Residue replacements in a minibinder against an AbiEi family antitoxin

The target was a type IV toxin-antitoxin system AbiEi family antitoxin from Pseudomonadota.

Target sequence (possibly a single domain): MLQELERREWCESQGAGRTKRRRLVQPGKLLDEWAEHWRQRDVNRSRWYTFVEHPRLLIDRLSELVKESGVDFPWAFTGAAAANIYAPLLPHVDSAEIIVPPGYATILGTTLNMKPAPKGSNVTIVERGGASLQFRECSPLHSPYFASPYIQYLDLLDGRGRNKELAIHLRERLEQKWVTA

Starting 65-residue binder: ERERERERLLRRLDEILEEKFREFERRGNRDLANFLRVLRYFLRTHPRDFSDEFIEFLIEALEDL

Predicted complex (target, then binder):
């Protein structure tokens, strides 16, 4: 009990007006500061359409198509669809965001027989490297095809649609894991 | 001169991040260790995406973590 309360109140006890230097100890502020710099990054996006009879199964279908195609480059889901699978909030998400290495977006889009779609797209392919593809996580459905949940969180901070709600929800889940461990 | 200081700070930050995520691994806090590991990798591969102020903030915050 006391140990749990002390962990939850790190910043509060440190701000009790003492002469000791007491600063941030919550890992969440590290993520907040990273988010500020994340928004400044250039993003190479292309928009595609693929037909699915059941929009709620888009992620499953895309995962199957990529596996069947035999592509030999890394890829990962991110954004709202990935976040909603990782930490469910919405009844469904009918669009998907996929990260591929620089130069591979057209290769993936054409390999999966998707159509370029500036309007009406249901798949966005983002060309990006670094930690976005290095720390992919397993899921029961698409392992190892999800970006780190921290990258998923950062990608939700674009203000589109219900992304703000998903970001808040995912953030709470991540912070709960930091405290309980 | 300023670039040299930034490179020194980035080196120090990388060492602190490695020390901290290994510490959290030993304590069984794999989720926080993974967060720090992801952040460290991004700093190493895209150091120019981060301001000097962010680097200084991380060093101070991580030393208290």
């Amino acid at each position: 009990m006391l140990q749990e309360l002390e962990r939850r109140e790190w910043c509060e006890s440190q701000g009790a007006g003492r002469t000791k230097r007491r600063r941030l100890v919550q890992p969440g502020k590290l993520l907040d500061e990273w988010a500020e710099h994340w928004r400044q990054r250039d993003v190479n996006r292309s928009r595609w359409y693929t037909f699915v009879e059941h929009p709620r199964l888009l992620i499953d279908r895309l995962s199957e198509l990529v596996k069947e195609s035999g592509v030999d480059f890394p890829w990962a889901f991110t954004g709202a669809a990935a976040a909603n699978i990782y930490a469910p909030l919405l009844p469904h998400v009918d669009s998907a965001e996929i990260i591929v290495p620089p130069g591979y977006a057209t290769i993936l889009g054409t390999t999966l027989n998707m159509k370029p779609a500036p309007k009406g797209s249901n798949v966005t392919i983002v060309e990006r490297g670094g930690a976005s593809l290095q720390f992919r996580e397993c899921s029961p459905l698409h392992s190892p095809y999800f970006a780190s949940p921290y990258i998923q969180y950062l990608d939700l901070l674009d203000g589109r649609g219900r992304n703000k709600e998903l970001a808040i929800h995912l953030r709470e889940r991540l912070e709960q894991k930091w405290v309980t461990a | 001169e300023r670039e040299r200081e930034r490179e020194r700070l980035l080196r120090r930050l990388d060492e602190i991040l490695e020390e901290k995520f290994r510490e959290f691994e030993r304590r069984g806090n794999r989720d926080l260790a993974n967060f720090l590991r992801v952040l460290r990798y991004f700093l190493r591969t895209h150091p120019r995406d981060f301001s000097d102020e962010f680097i200084e903030f991380l060093i101070e915050a991580l030393e208290d973590l």

All structures and effects on binding were computed, not measured, and reflect how a structure prediction model judged the interface.

(1) The first mutant was D31L/Y41R, with both replacements in binder helix 2. D31 had lain against target K177 and hydrogen-bonded through its backbone to target Y150, while Y41 had covered target A131, Q134 and F135. In this mutant, the predicted interaction was greatly weakened, and the starting design remained the parent sequence. The binder could not be placed reliably. Losing an aromatic ring beside target F135 may have mattered, but neither replacement was tested alone.

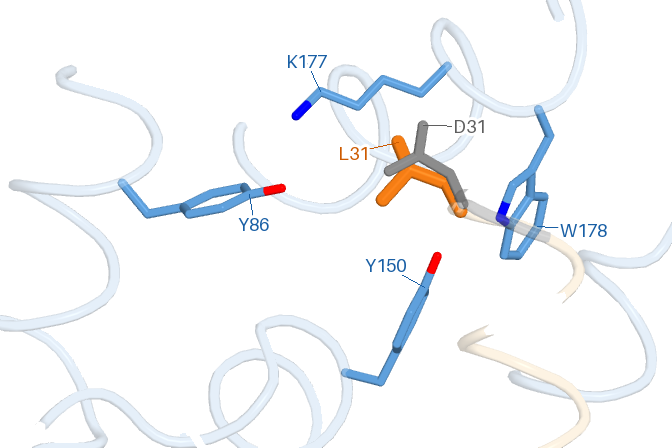
D31L near target Y150 and K177, with the mutant overlaid on the parent pose (old side chain gray, new one orange, target residues blue). Dashes in these pictures mark polar contacts in a single prediction; the text goes by what most predictions agree on, which may be fewer bonds.

(2) F35L/F54L exchanged two binder phenylalanines for leucine. F35, in helix 2, had nestled among target L30, L31, W34, Y150 and W178, and F54, in helix 3, had met target E33, W34 and H37. The pair worsened predicted binding and was dropped. No dependable model of the complex emerged. Leucine probably filled the hydrophobic pocket around binder position 35 less completely, although a share for F54L could not be excluded.

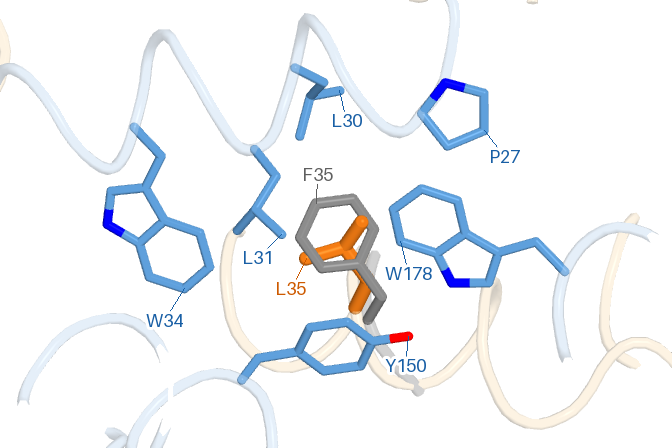
F35L among target L30, L31, W34, Y150 and W178.

(3) L32I/L36I altered two leucines of helix 2. L32 had rested on target P27 and W178, whereas L36 had only grazed target L30. Per the model, the replacements probably impaired recognition of the target, and the parent sequence was retained. The mutant's position on the target was uncertain. Isoleucine branches closer to the backbone than leucine and favors helices less, so fit or helix stability may have suffered.

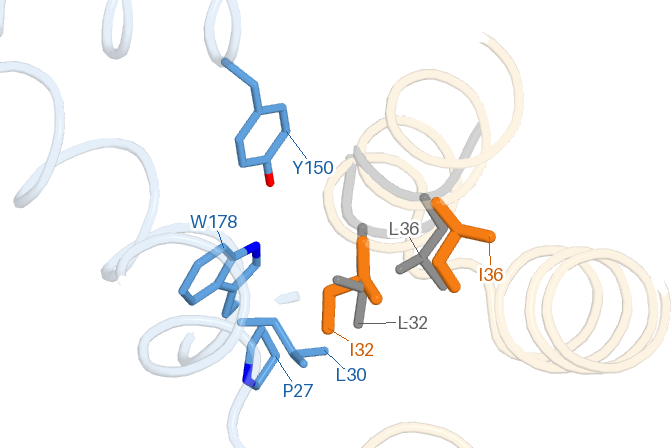
L32I and L36I with target P27, L30 and W178.

(4) D31I/S51Q combined replacements in helix 2 and the following loop. Binder D31 had contacted target Y150 and K177, and binder S51 had hydrogen-bonded to target H37 through both backbone and side chain. When these replacements were made, computed binding fell sharply, and neither was kept. Without a trustworthy bound structure, a bulky hydrophobic group beside target K177 and disturbed bonding to target H37 both remained possible causes.

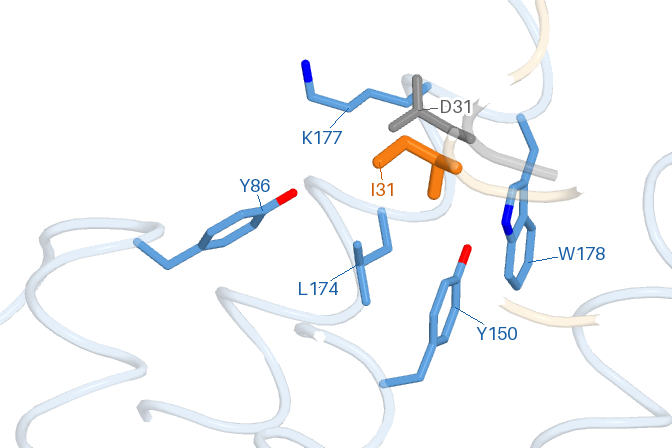
D31I beside target Y150, K177 and W178.

(5) N34Q/L39T lay within helix 2, where N34 had made marginal contact with target Y150 and L39 had leaned on target W34. In this mutant, the modelled interaction was much weaker, so the parent sequence stood. No clear binding arrangement was predicted. The small, polar threonine may have covered the target tryptophan poorly, though its effect was not separated from that of N34Q.

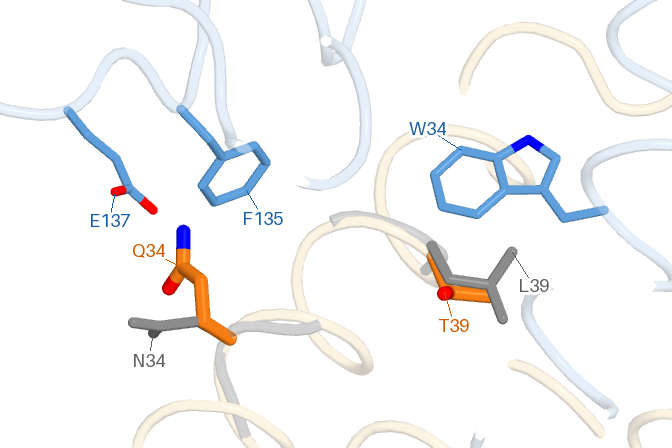
N34Q and L39T near target W34, F135 and E137, with the mutant overlaid on the parent pose.

(6) T45E replaced a threonine at the end of helix 2 that had scarcely reached target G130. This single replacement improved predicted binding and entered the parent sequence. E45 lay against target A131 and formed a hydrogen bond to its backbone. The longer side chain probably bridged a gap to this target loop, where a carboxylate could accept a bond from a backbone amide.

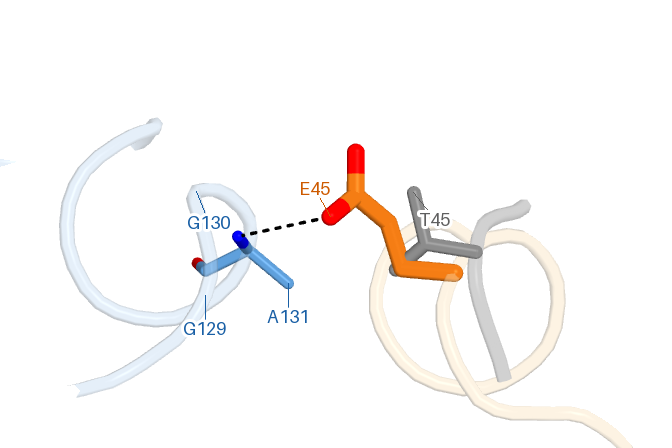
T45E next to target G129, G130 and A131.

(7) V38A/L65D changed helix 2 and the binder's C-terminal residue. V38 had sat among target W34, F135 and I151, and L65 had touched target P27. According to the model, recognition was probably severely impaired, and the mutant was discarded. Its contacts could not be assigned with confidence. Both replacements removed nonpolar surface that had faced nonpolar target residues, so either might have been responsible.

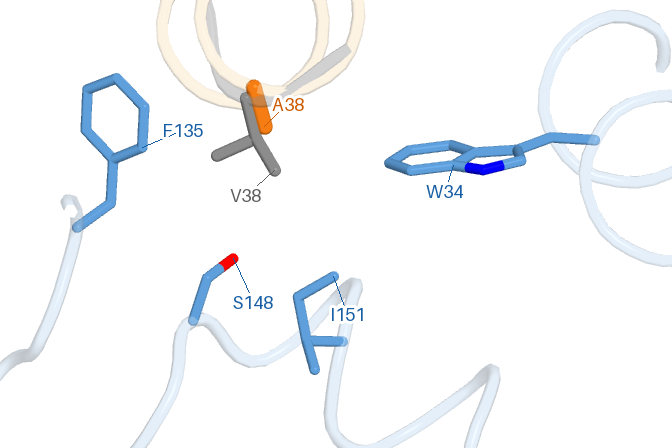
V38A near target W34, F135 and I151, with the mutant overlaid on the parent pose.

(8) F42L/F50R replaced a phenylalanine in helix 2 and another in the following loop. F42 had contacted target W34, W38 and A131, and F50 had contacted target W34 and H37. With these replacements, expected binding dropped steeply, and the parent sequence was unchanged. The model found no reliable placement. Binder position 42 may have needed a ring against the target tryptophans, or arginine may have been unwelcome at position 50.

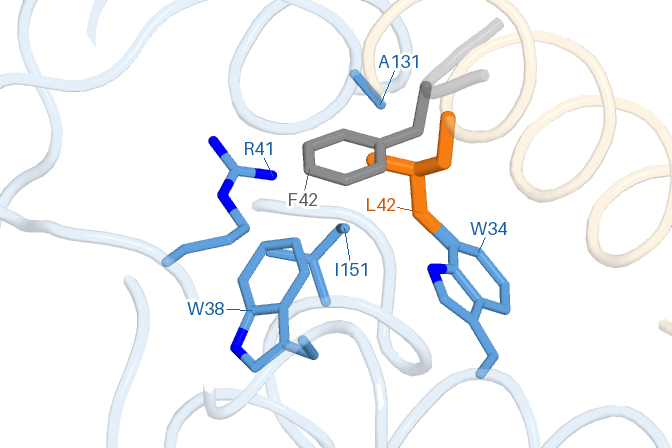
F42L facing target W34, W38 and A131.

(9) F42Y added a hydroxyl to the helix 2 ring that had lain against target W34, W38 and A131. In this mutant, the predicted interaction was greatly strengthened, and Y42 joined E45 in the parent sequence. The tyrosine kept the same partners while the binder shifted. Binder S51 lost its backbone hydrogen bond to target H37, and binder F54 and F57 left target W34 and L30, respectively. These contacts did not explain the gain, although tyrosine preserved the aromatic ring that leucine had lacked.

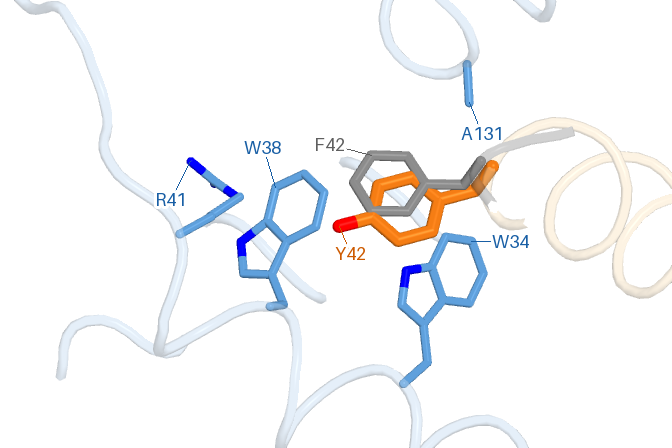
F42Y with target W34, W38, R41 and A131.

(10) N29R/L65V involved two binder loop residues. N29 had hydrogen-bonded to the backbone of target W178 and touched target A181, while L65 had rested on target P27. The pair made computed binding much worse and was not carried forward. In a shifted pose, R29 kept the old contacts and added a salt bridge to target E6, and binder F24 and A61 reached target W10 and V25, respectively. V65 had no stable partner. The lost terminal contact or the repositioning may have outweighed the additions.

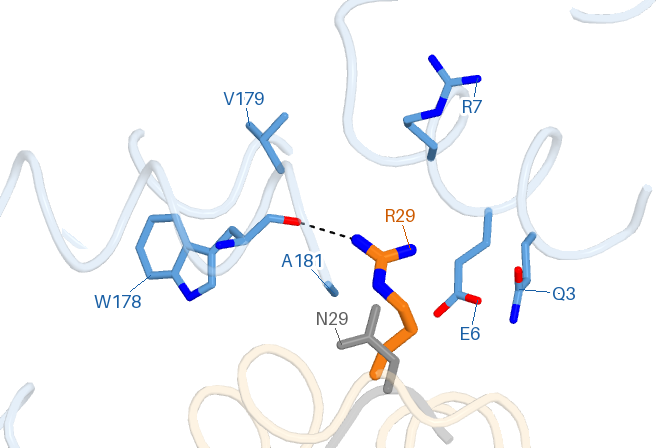
N29R near target E6, W178 and A181, with the parent binder overlaid on the mutant pose.

(11) F35L was next made alone. In the parent sequence, this helix 2 ring had been surrounded by target P27, L30, L31, W34, Y150 and W178. Per the model, the replacement probably caused a large loss of recognition, and F35 was retained. L35 still met the target aromatics but no longer reached target P27, L30 or L31, suggesting that leucine was too small to span the pocket.

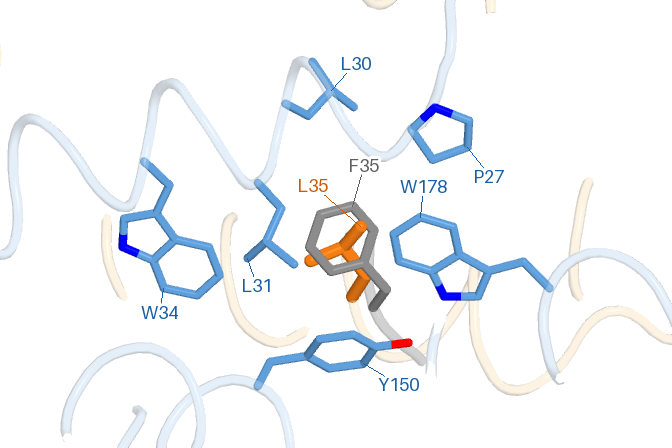
F35L with target P27, L30, L31, W34, Y150 and W178.

(12) V38Q/A61I enlarged one residue each in helices 2 and 3. V38 had contacted target W34, F135 and I151, and A61 had just brushed target L30. When both replacements were made, predicted binding rose, and the mutant became the parent sequence. Q38 lay against target F135 and Y150 and hydrogen-bonded to target S148, while I61 reached target Q26, K29 and L30. As the binder shifted, its L39 met target L30, its Y42 gained packing and a hydrogen bond with target H37, and its F54 left that histidine. The new polar bonds and the broader helix 3 contact could each have contributed.

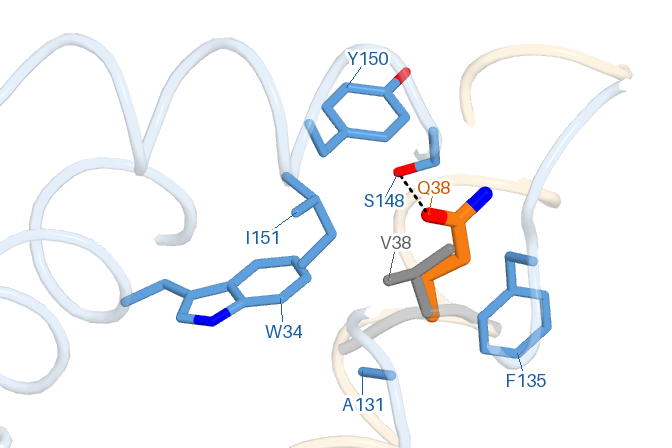
V38Q among target W34, F135, S148 and Y150.

(13) L62M replaced a helix 3 leucine that had pressed against target L30. In this mutant, the computed interaction was far weaker, so L62 stayed. M62 made no persistent target contact and the binder moved, separating its Y42 from target A131 and its F57 and L58 from target E33. The branched leucine may have seated helix 3 more firmly than the flexible methionine could.

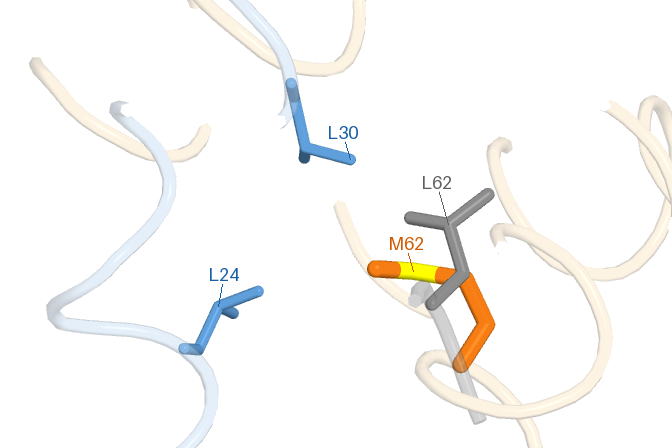
L62M near target L24 and L30.

(14) D31A/Q38E removed one negative charge from helix 2 and introduced another. D31 had touched target K177, and Q38 had contacted target F135 and Y150 while bonding to target S148. The pair left predicted binding about the same, and the parent sequence was kept. A31 still touched target K177 and made a backbone hydrogen bond to target Y150. E38 retained target F135 and the S148 bond but lost Y150, and binder L65 left target Q26. Unless opposing effects cancelled, the binder apparently needed no carboxylate at position 31 and tolerated either hydrogen-bond acceptor at 38.

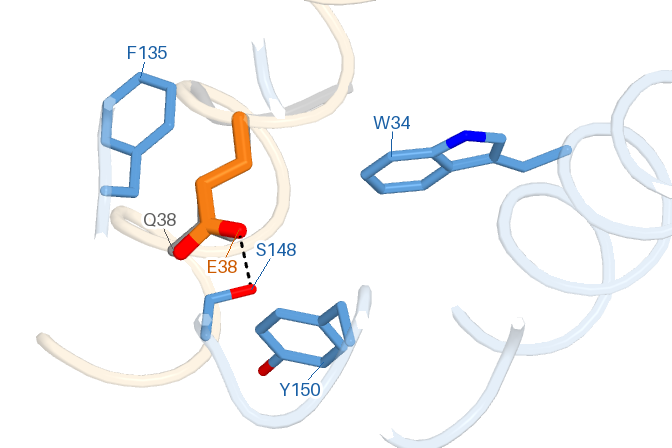
Q38E beside target F135, S148 and Y150.

(15) F50V/F54M replaced a loop phenylalanine that had rested on target H37 and a helix 3 phenylalanine that had rested on target E33. By the model's estimate, recognition was probably enhanced, and both replacements were adopted. V50 only skimmed target H37, whereas M54 contacted both target E33 and H37. Binder D49 gained a backbone hydrogen bond to that histidine and binder L58 met target L30, while binder L39 and L65 left target L30 and Q26, respectively. Slimmer side chains may have let this region settle around target H37, but neither replacement could be credited alone.

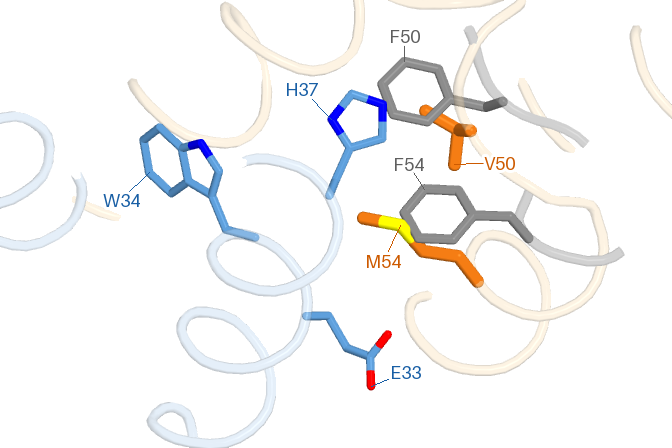
F50V and F54M with target E33, W34 and H37.

The best design overall carried V38Q/F42Y/T45E/F50V/F54M/A61I. Its interface was modelled with confidence, and its predicted binding was far better than that of the starting binder.

Final sequence: ERERERERLLRRLDEILEEKFREFERRGNRDLANFLRQLRYYLREHPRDVSDEMIEFLIEILEDL

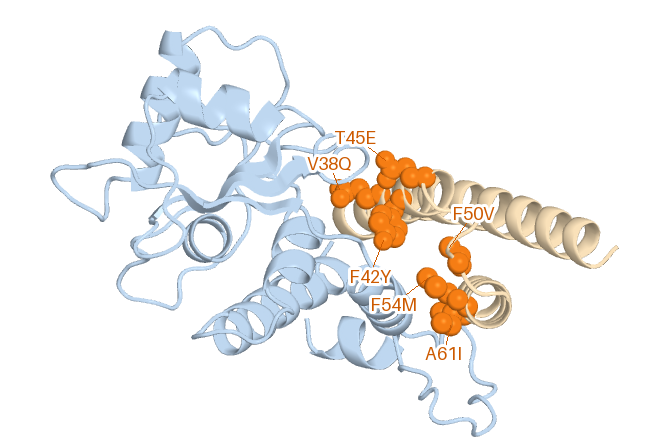
The whole final complex, with the target pale blue, the binder pale orange and side chains that differ from the start as orange spheres.

Overall, the predictions favored a binder whose helix 2 covered the aromatic surface around target W34. The clearest preferences, each from a single replacement, were phenylalanine at binder position 35 to span the pocket from target L30 to W178, tyrosine at 42 against target W34, H37 and W38, glutamate at 45 to reach the backbone of target A131, and leucine at 62 against target L30. Paired replacements gave less direct support for a long hydrogen-bonding side chain at binder position 38 facing target S148, isoleucine at 61, and valine at 50 with methionine at 54. They were also consistent with keeping binder L32, L39, Y41 and L65.

The predictions argued against shrinking binder F35 to leucine or exchanging L62 for methionine. Bulky aliphatic residues at binder position 31, alanine at 38, threonine at 39, leucine at 42 and arginine at 29, 41 or 50 were also disfavored, though each was seen only alongside a second replacement.